# Tuning a helical minibinder against a Fibrobacter DUF386 protein

The target is a DUF386 domain-containing protein from Fibrobacter sp., and the sequence used here may represent just one domain. The site is a stretch of β-sheet bordered by loops, with hydrophobic patches set among charged side chains.

Target sequence: MILDSLDAMDRYTGIHPGFLAAFEYLRSIDADAFSSGKREIIGDRLFAIASITAGVGVSAVRLEAHRKYIDIQYAVSGIDNIGWRPLSRCMGRDGDYDAQRDVMFFTDVPETWFGLAPGSCAIFFPEDAHGPLGINGNLHKIVLKVSVKW

Starting minibinder, 65 residues: RKLSYDELADKVAIFSGNDNIDRNFHVIKKEYAGDEEKQIEKMIEYLEKSQAEEALEFLLELIAQ

Co-folded model of the target and the binder:
């Protein structure tokens, strides 16, 4: 996984052909005005989902992983507390892969917890099991979904 | 109402494509286990507070079936 400021994301554009467009999108928008909903950027290959949302608390966080999309999670306001564990060390499946949601859940506990502060991005690849919303307050976040198959 | 909490939560989460809605619906299910009317009430309240207007409209249409 990658954790860095949005200003530093140009370091990572070489990893995926969609990343330059994703980072330019985040820099170009009025993030405060994008409170909810879905916006297509490049069809189903790159889209954004905005949320104003309550956290679920640390004890209710579940690790999840995606197969079809890479997550770029961006904090607009509030600090998210995100759990992380490499998928290769997840031992407990929590149900089956859901193709409609593009998600698999795990019963494993996170190995690492980190804060996602306003202006920062976290990038989760399919090999990154992650569990956001480990807080009790509210957040404003934007998640970009970048298709693994570009 | 014809749809259970689980059916409503599943359809709304898929419609929205929003993992945070899905996460909160999962917590609501557990927190108000055994009280499906309260679960649905909390679902509506969450979507209102989240300013998730399209998801809320979709939920209300499903409830009205």
């Amino acid at each position: 996984m990658i954790l860095d400021s949005l200003d530093a994301m140009d370091r990572y554009t070489g990893i995926h052909p969609g990343f330059l467009a994703a980072f330019e999108y985040l820099r170009s928008i009025d993030a405060d005005a994008f409170s909810s909903g879905k916006r297509e950027i490049i069809g189903d290959r790159l889209f954004a989902i905005a949320s104003i949302t309550a956290g679920v608390g640390v004890s209710a966080v579940r690790l999840e992983a995606h197969r079809k999309y890479i997550d770029i999670q961006y904090a607009v306001s509030g600090i998210d507390n995100i759990g992380w564990r490499p998928l290769s060390r997840c031992m407990g499946r929590d149900g089956d892969y859901d193709a409609q949601r593009d998600v698999m859940f795990f019963t494993d506990v996170p190995e690492t917890w980190f804060g996602l502060a306003p202006g920062s991005c976290a990038i989760f690849f399919p090999e990154d099991a992650h569990g956001p919303l480990g807080i009790n307050g509210n957040l404003h976040k934007i998640v970009l979904k970048v298709s693994v198959k570009w | 109402r014809k749809l259970s909490y689980d059916e409503l939560a599943d359809k709304v989460a898929i419609f929205s494509g929003n993992d945070n809605i899905d996460r909160n619906f999962h917590v609501i299910k557990k927190e108000y286990a055994g009280d499906e009317e309260k679960q649905i009430e909390k679902m509506i309240e969450y979507l209102e507070k989240s300013q998730a207007e399209e998801a809320l409209e979709f939920l209300l249409e499903l409830i009205a079936q």

All structures and binding outcomes here are predictions from modeled complexes, not measurements.

At the start, binder helix 1 lies against target Gln100 and Arg101. Helix 2 supplies most of the interface, reaching target Ser51, Thr53, Val56, Leu133 and Lys145, while helix 3 meets target Ile52 and Thr53. Each trial mutates the best design so far, called the reference, and is compared with it.

## Trial 1: N24L + K49M

Introduced into the starting design, N24L + K49M produces a large predicted loss in binding. Binder Asn24, in helix 2, hydrogen-bonds to target Thr53 and the Ala54 backbone, whereas binder Lys49 only grazes target Ile52. The variant has no reliable pose to inspect. Leucine cannot make those bonds, so it is the likelier culprit, though the mutations are not separated.

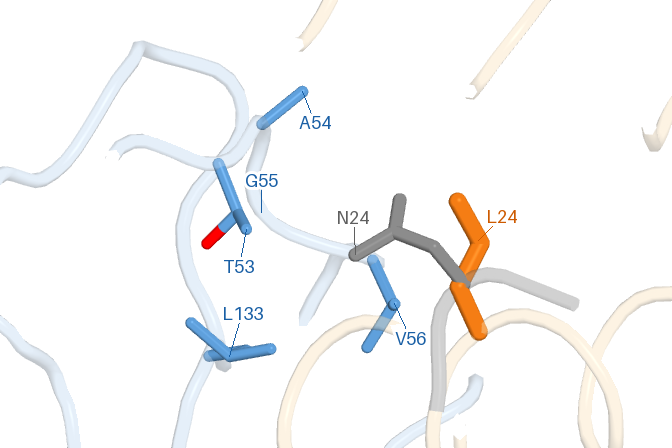
N24L near target Thr53, Ala54 and Val56, with the old side chain gray, the new one orange and target residues blue. Here and below, any dashes link polar atoms that lie close in one sampled model; the text counts only contacts that most of the models share.

## Trial 2: N18T + D19N + V27F

The N18T + D19N + V27F variant is expected to bind far less tightly than the reference. There, binder loop residue Asn18 contacts target Ile49 and Ser51, binder Asp19 pairs with target Lys145, and binder Val27 rests on target Val56. Lost charge or altered packing could be responsible, but the modeled complex is too uncertain to say.

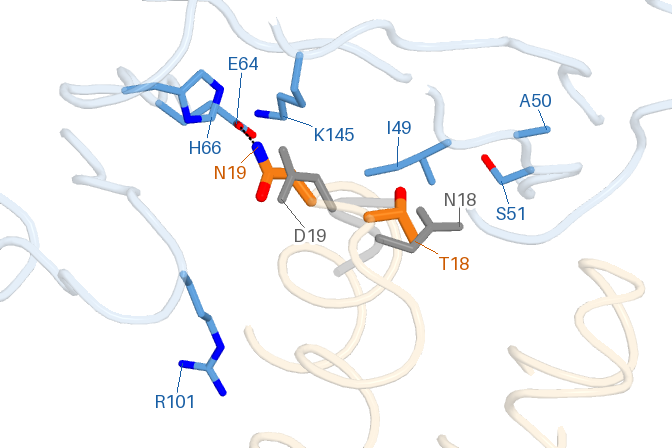
D19N and N18T with target Ile49, Ser51, Glu64 and Lys145.

## Trial 3: V27H

With V27H applied, predicted binding is sharply reduced. Binder Val27 makes a hydrophobic contact from helix 2 to target Val56, and with histidine no convincing pose emerges. A larger, polar ring presumably fits this spot poorly.

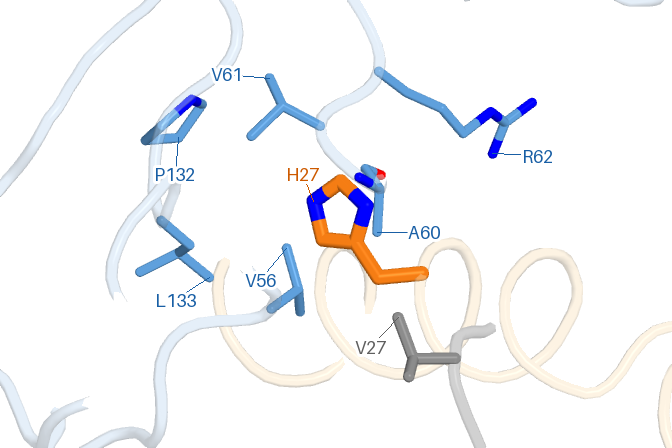
V27H with target Val56, Ala60, Val61 and Arg62.

## Trial 4: A13N + D19L + A52L

A13N + D19L + A52L makes computed binding much weaker. Binder Ala13 and Ala52 merely brush target Arg101 and Ser36, respectively, so the obvious casualty is the salt bridge from binder Asp19 to target Lys145. That would fit trial 2, but neither trial isolates position 19 or yields a dependable structure.

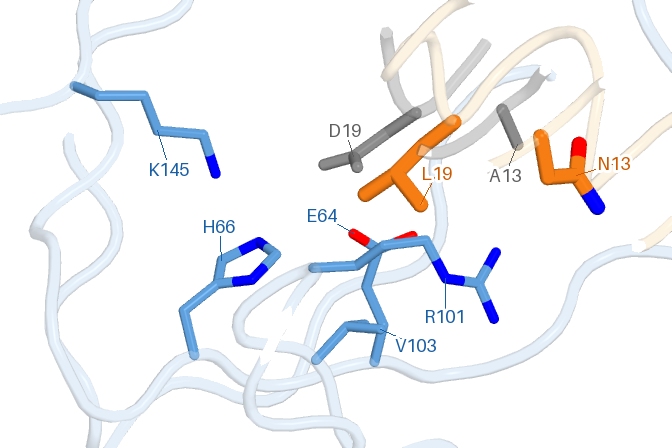
D19L and A13N with target Glu64, His66, Arg101 and Lys145.

## Trial 5: A9Q + N18L + D22S

After A9Q + N18L + D22S, the binder is predicted to bind far more loosely. Binder Ala9 hardly reaches the target. Leucine at 18 cannot keep the side-chain hydrogen bond to target Ser51, nor serine at 22 the salt bridge to target Arg101. Either loss might explain why the binder cannot be placed reliably.

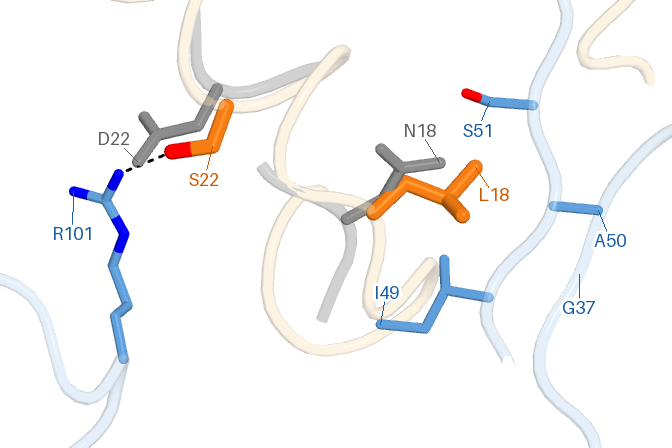
N18L and D22S with target Ile49, Ser51 and Arg101.

## Trial 6: S50W

With S50W, modeled binding goes down steeply. Binder Ser50, in helix 3, hydrogen-bonds to the backbone of target Ile52. Tryptophan removes the hydroxyl and adds considerable bulk, and without a trustworthy pose the two effects cannot be told apart.

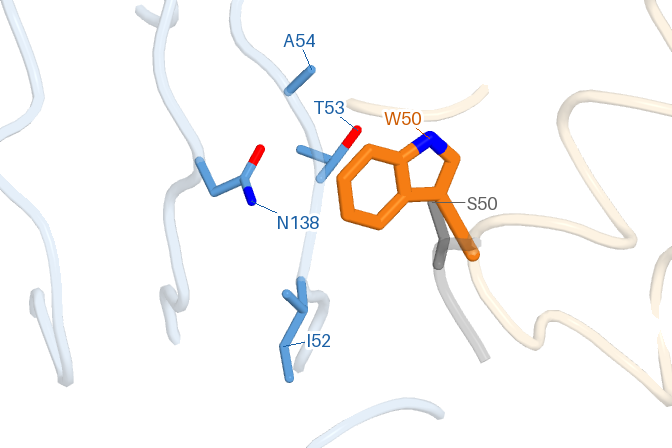
S50W with target Ile52, Thr53, Ala54 and Asn138.

## Trial 7: A9Q

Introduced into the reference, A9Q produces a predicted gain in binding. Binder Ala9, in helix 1, skims target Arg101, and the glutamine makes no lasting target contact. Nearby, binder Ala13 now packs against that arginine, while binder Asp22 stops doing so. These contacts do not really explain the gain. A9Q is carried forward, and the loss in trial 5 now points toward N18L, D22S or both.

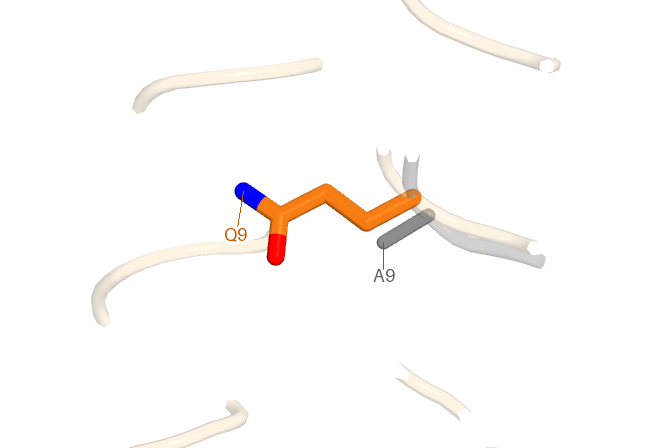
A9Q, with no target residue close enough to be drawn.

## Trial 8: Q9A + G17Q + N24Q

The Q9A + G17Q + N24Q variant is expected to bind much less tightly than the new reference. It undoes A9Q, adds a side chain to the binder loop near target Ile49, and lengthens the amide that bonds to target Thr53 and Ala54. The extra methylene may misalign those bonds, but the pose is unresolved and no single mutation can be blamed.

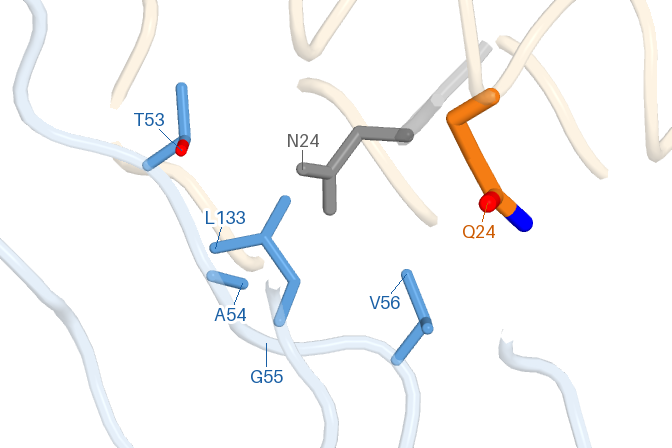
N24Q with target Thr53, Ala54, Gly55 and Val56.

## Trial 9: S50A

With S50A applied, computed binding is greatly reduced. Alanine deletes the hydroxyl that bonds to the target Ile52 backbone, and again no credible pose results. Since small and large replacements both fare badly, losing that hydrogen bond is the simplest shared explanation.

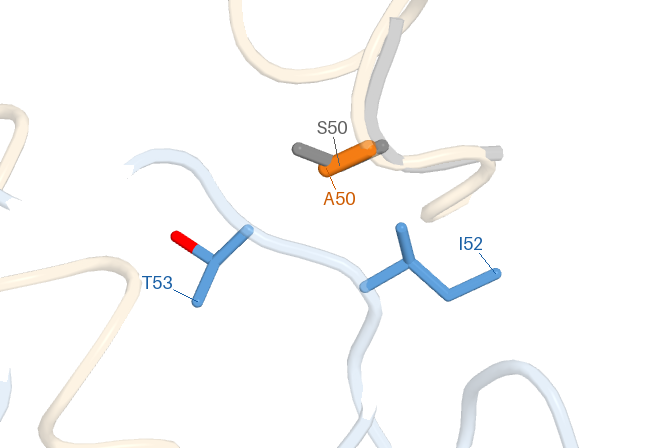
S50A with target Ile52 and Thr53.

## Trial 10: I14N

I14N makes predicted binding far weaker. Binder Ile14, in helix 1, lies against target Gln100 and Arg101, whose polar tips sit on aliphatic stems. Asparagine is probably a poor partner for those stems, although the variant gives no firm structure to check.

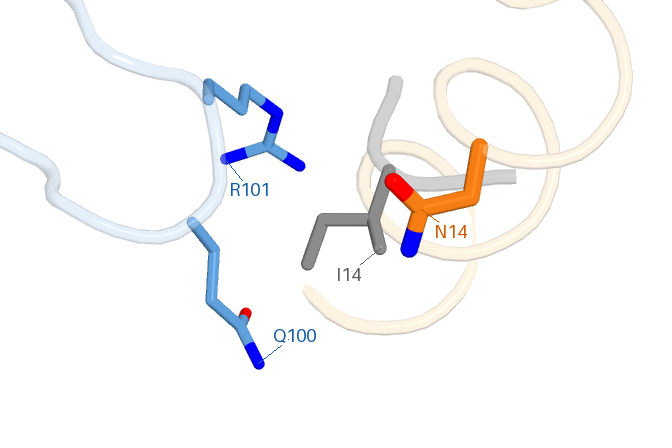
I14N with target Gln100 and Arg101.

## Trial 11: N20D + N24H

After N20D + N24H, the binder is predicted to bind tighter. In helix 2, binder Asp20 retains the asparagine's hydrogen bond to target Ser51 and its packing, and adds a salt bridge to target Lys141. Binder His24 preserves the bonds to target Thr53 and the Ala54 backbone while packing against Ala54 and Val56.

Both mutations add to existing contacts, so neither gets sole credit. One possible cost is that binder Arg23 now sits near the like-charged target Lys141. Both mutations join A9Q in the reference.

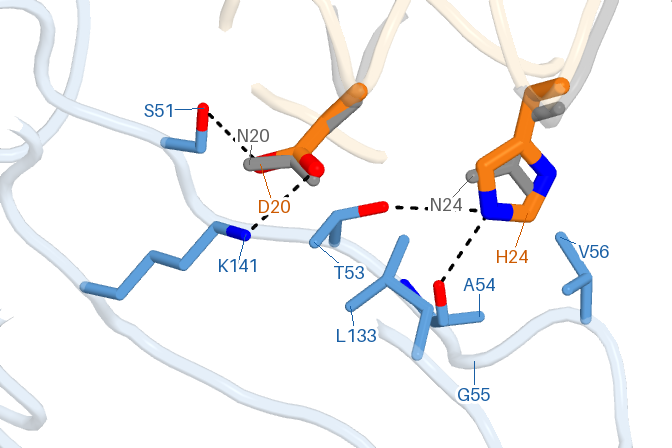
N20D and N24H with target Ser51, Thr53, Ala54, Val56 and Lys141.

## Trial 12: D20L + Q51A

With D20L + Q51A, modeled binding drops a long way. Binder Leu20 touches target Leu133 and Lys141 but forms neither the salt bridge nor the hydrogen bond to target Ser51. Binder Ser50 also loses its bond to target Ile52. Binder position 51 is marginal before and after, so the loss more plausibly comes from trading a carboxylate for hydrocarbon beside a lysine.

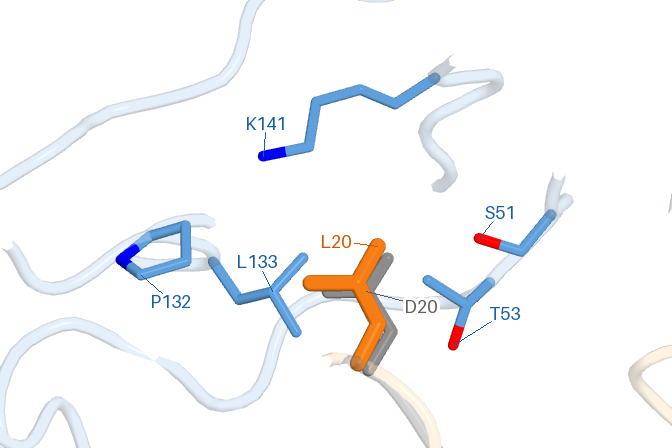
D20L with target Ser51, Thr53, Leu133 and Lys141.

## Trial 13: A13H + G17Q + R23Q

Introduced into the reference, A13H + G17Q + R23Q produces a computed gain in binding. Binder His13 keeps alanine's packing against target Arg101, adds a hydrogen bond to it and reaches Val103. Where glycine only grazed target Ile49, binder Gln17 hydrogen-bonds to target Lys38 and leans on Phe47. Binder Gln23 gives up arginine's salt bridge to target Glu64 but avoids the like charge of Lys141, settling against Val56 and Leu133.

Elsewhere, the binder Phe15 backbone bonds to target Lys38 and binder Asp19 to target His66, while binder Asn18 and Asp20 lose their bonds to target Ser51. The gain cannot be apportioned, and all three mutations are carried forward.

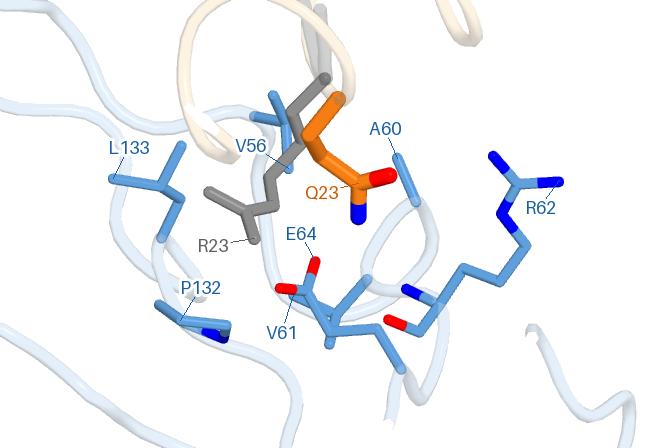
R23Q with target Val56, Glu64, Pro132 and Leu133.

## Trial 14: H24N

Taken alone, H24N is expected to leave binding much weaker than in the reference. The histidine's hydrogen bonds and packing give way to glancing contacts with target Thr53, Ala54, Val56 and Leu133, and binder His13 and Gln23 lose packing too. Asparagine made those bonds in the starting design, so context matters: the ring probably helps seat helix 2 in the remodeled interface.

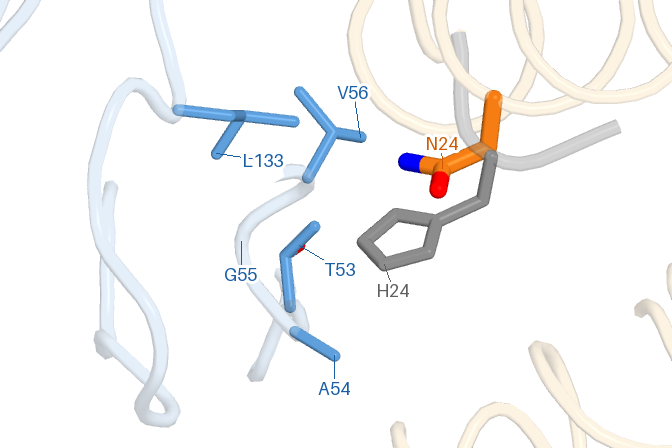
H24N with target Thr53, Ala54, Val56 and Leu133.

## Trial 15: H13L + Q17G + Q23Y

With H13L + Q17G + Q23Y applied, predicted binding is heavily reduced. The binder shifts, and its Tyr23 makes broad contact, including with target Phe105, Pro132 and the Arg62 backbone. However, binder Leu13 cannot hydrogen-bond to target Arg101, and binder positions 15 and 17 both release target Lys38. The tyrosine's packing apparently fails to offset these losses, or itself helps displace the binder.

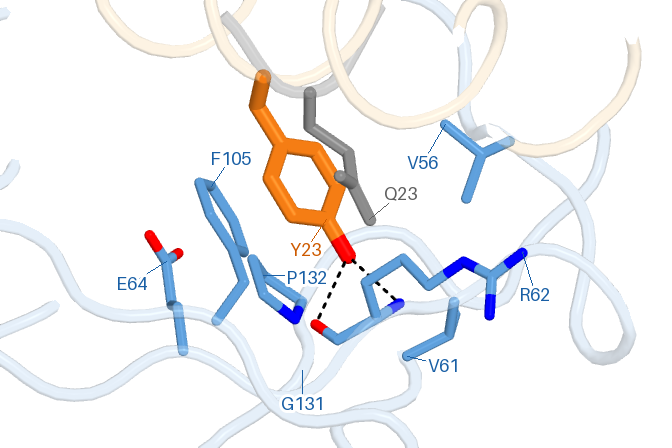
Q23Y with target Val56, Arg62, Glu64, Phe105 and Pro132.

## Trial 16: Q17V + H26Q + S50W

Q17V + H26Q + S50W makes modeled binding far weaker. Binder Val17 packs against target Phe47 and Ile49 without bonding to Lys38. Binder Gln26 abandons histidine's partner, target Arg62, for Phe105. Binder Trp50 rests on target Thr53, replacing a serine that by now makes only light contact. Binder His13 and Phe15 also lose their hydrogen bonds. Packing again seems a poor exchange for polar bonds, and the reference stands.

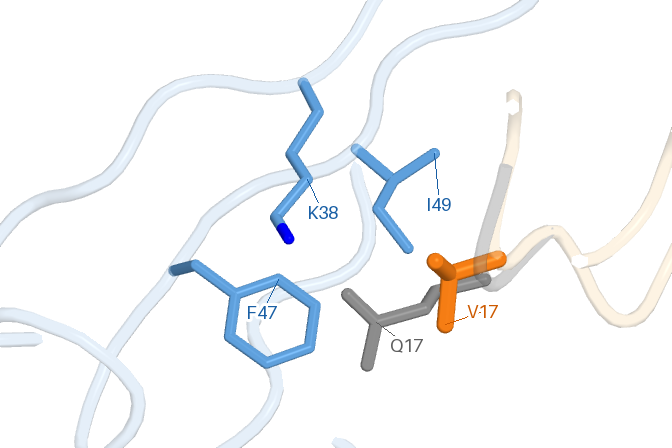
Q17V with target Lys38, Phe47 and Ile49.

## The resulting design and what the target wants

The best design comes from trial 13 and carries A9Q + A13H + G17Q + N20D + R23Q + N24H. It is predicted to bind far better than the start, with a confidently modeled interface.

Final sequence: RKLSYDELQDKVHIFSQNDDIDQHFHVIKKEYAGDEEKQIEKMIEYLEKSQAEEALEFLLELIAQ

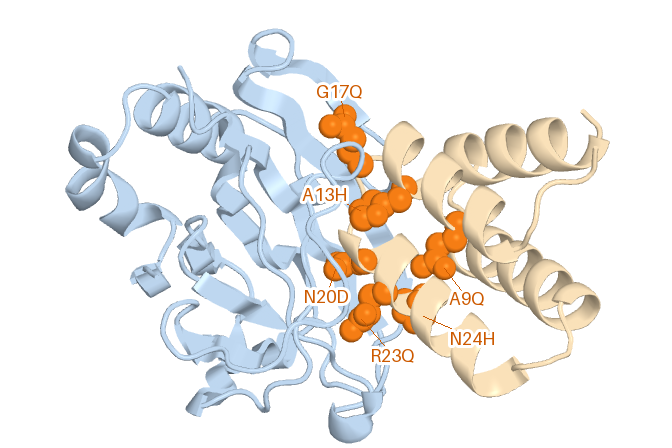
The final complex, with the target pale blue, the binder pale orange and side chains that differ from the start as orange spheres.

The predictions favor an interface centered on binder helix 2. The clearest evidence supports histidine at 24, combining hydrogen bonds and packing along target Thr53, Ala54 and Val56, and a compact hydrophobe at 27. Combined mutations suggest aspartates at 19, 20 and 22, facing target Lys145, Lys141 and Arg101, respectively. They also suggest neutral glutamine at 23 and histidine at 26 for target Arg62.

Beyond that helix, the models prefer hydrophobic Ile14 on the binder and, less certainly, His13, Gln17 and Asn18, which engage target Arg101, Lys38 and Ile49. Binder Gln9 helps for reasons the contacts leave unclear. Binder Ser50 is worth retaining, although its hydrogen bond fades in the final model.

The predictions argue against removing the acids that face target lysines and arginine, making binder positions 14 or 27 polar, and sacrificing hydrogen bonds for hydrophobic contact alone.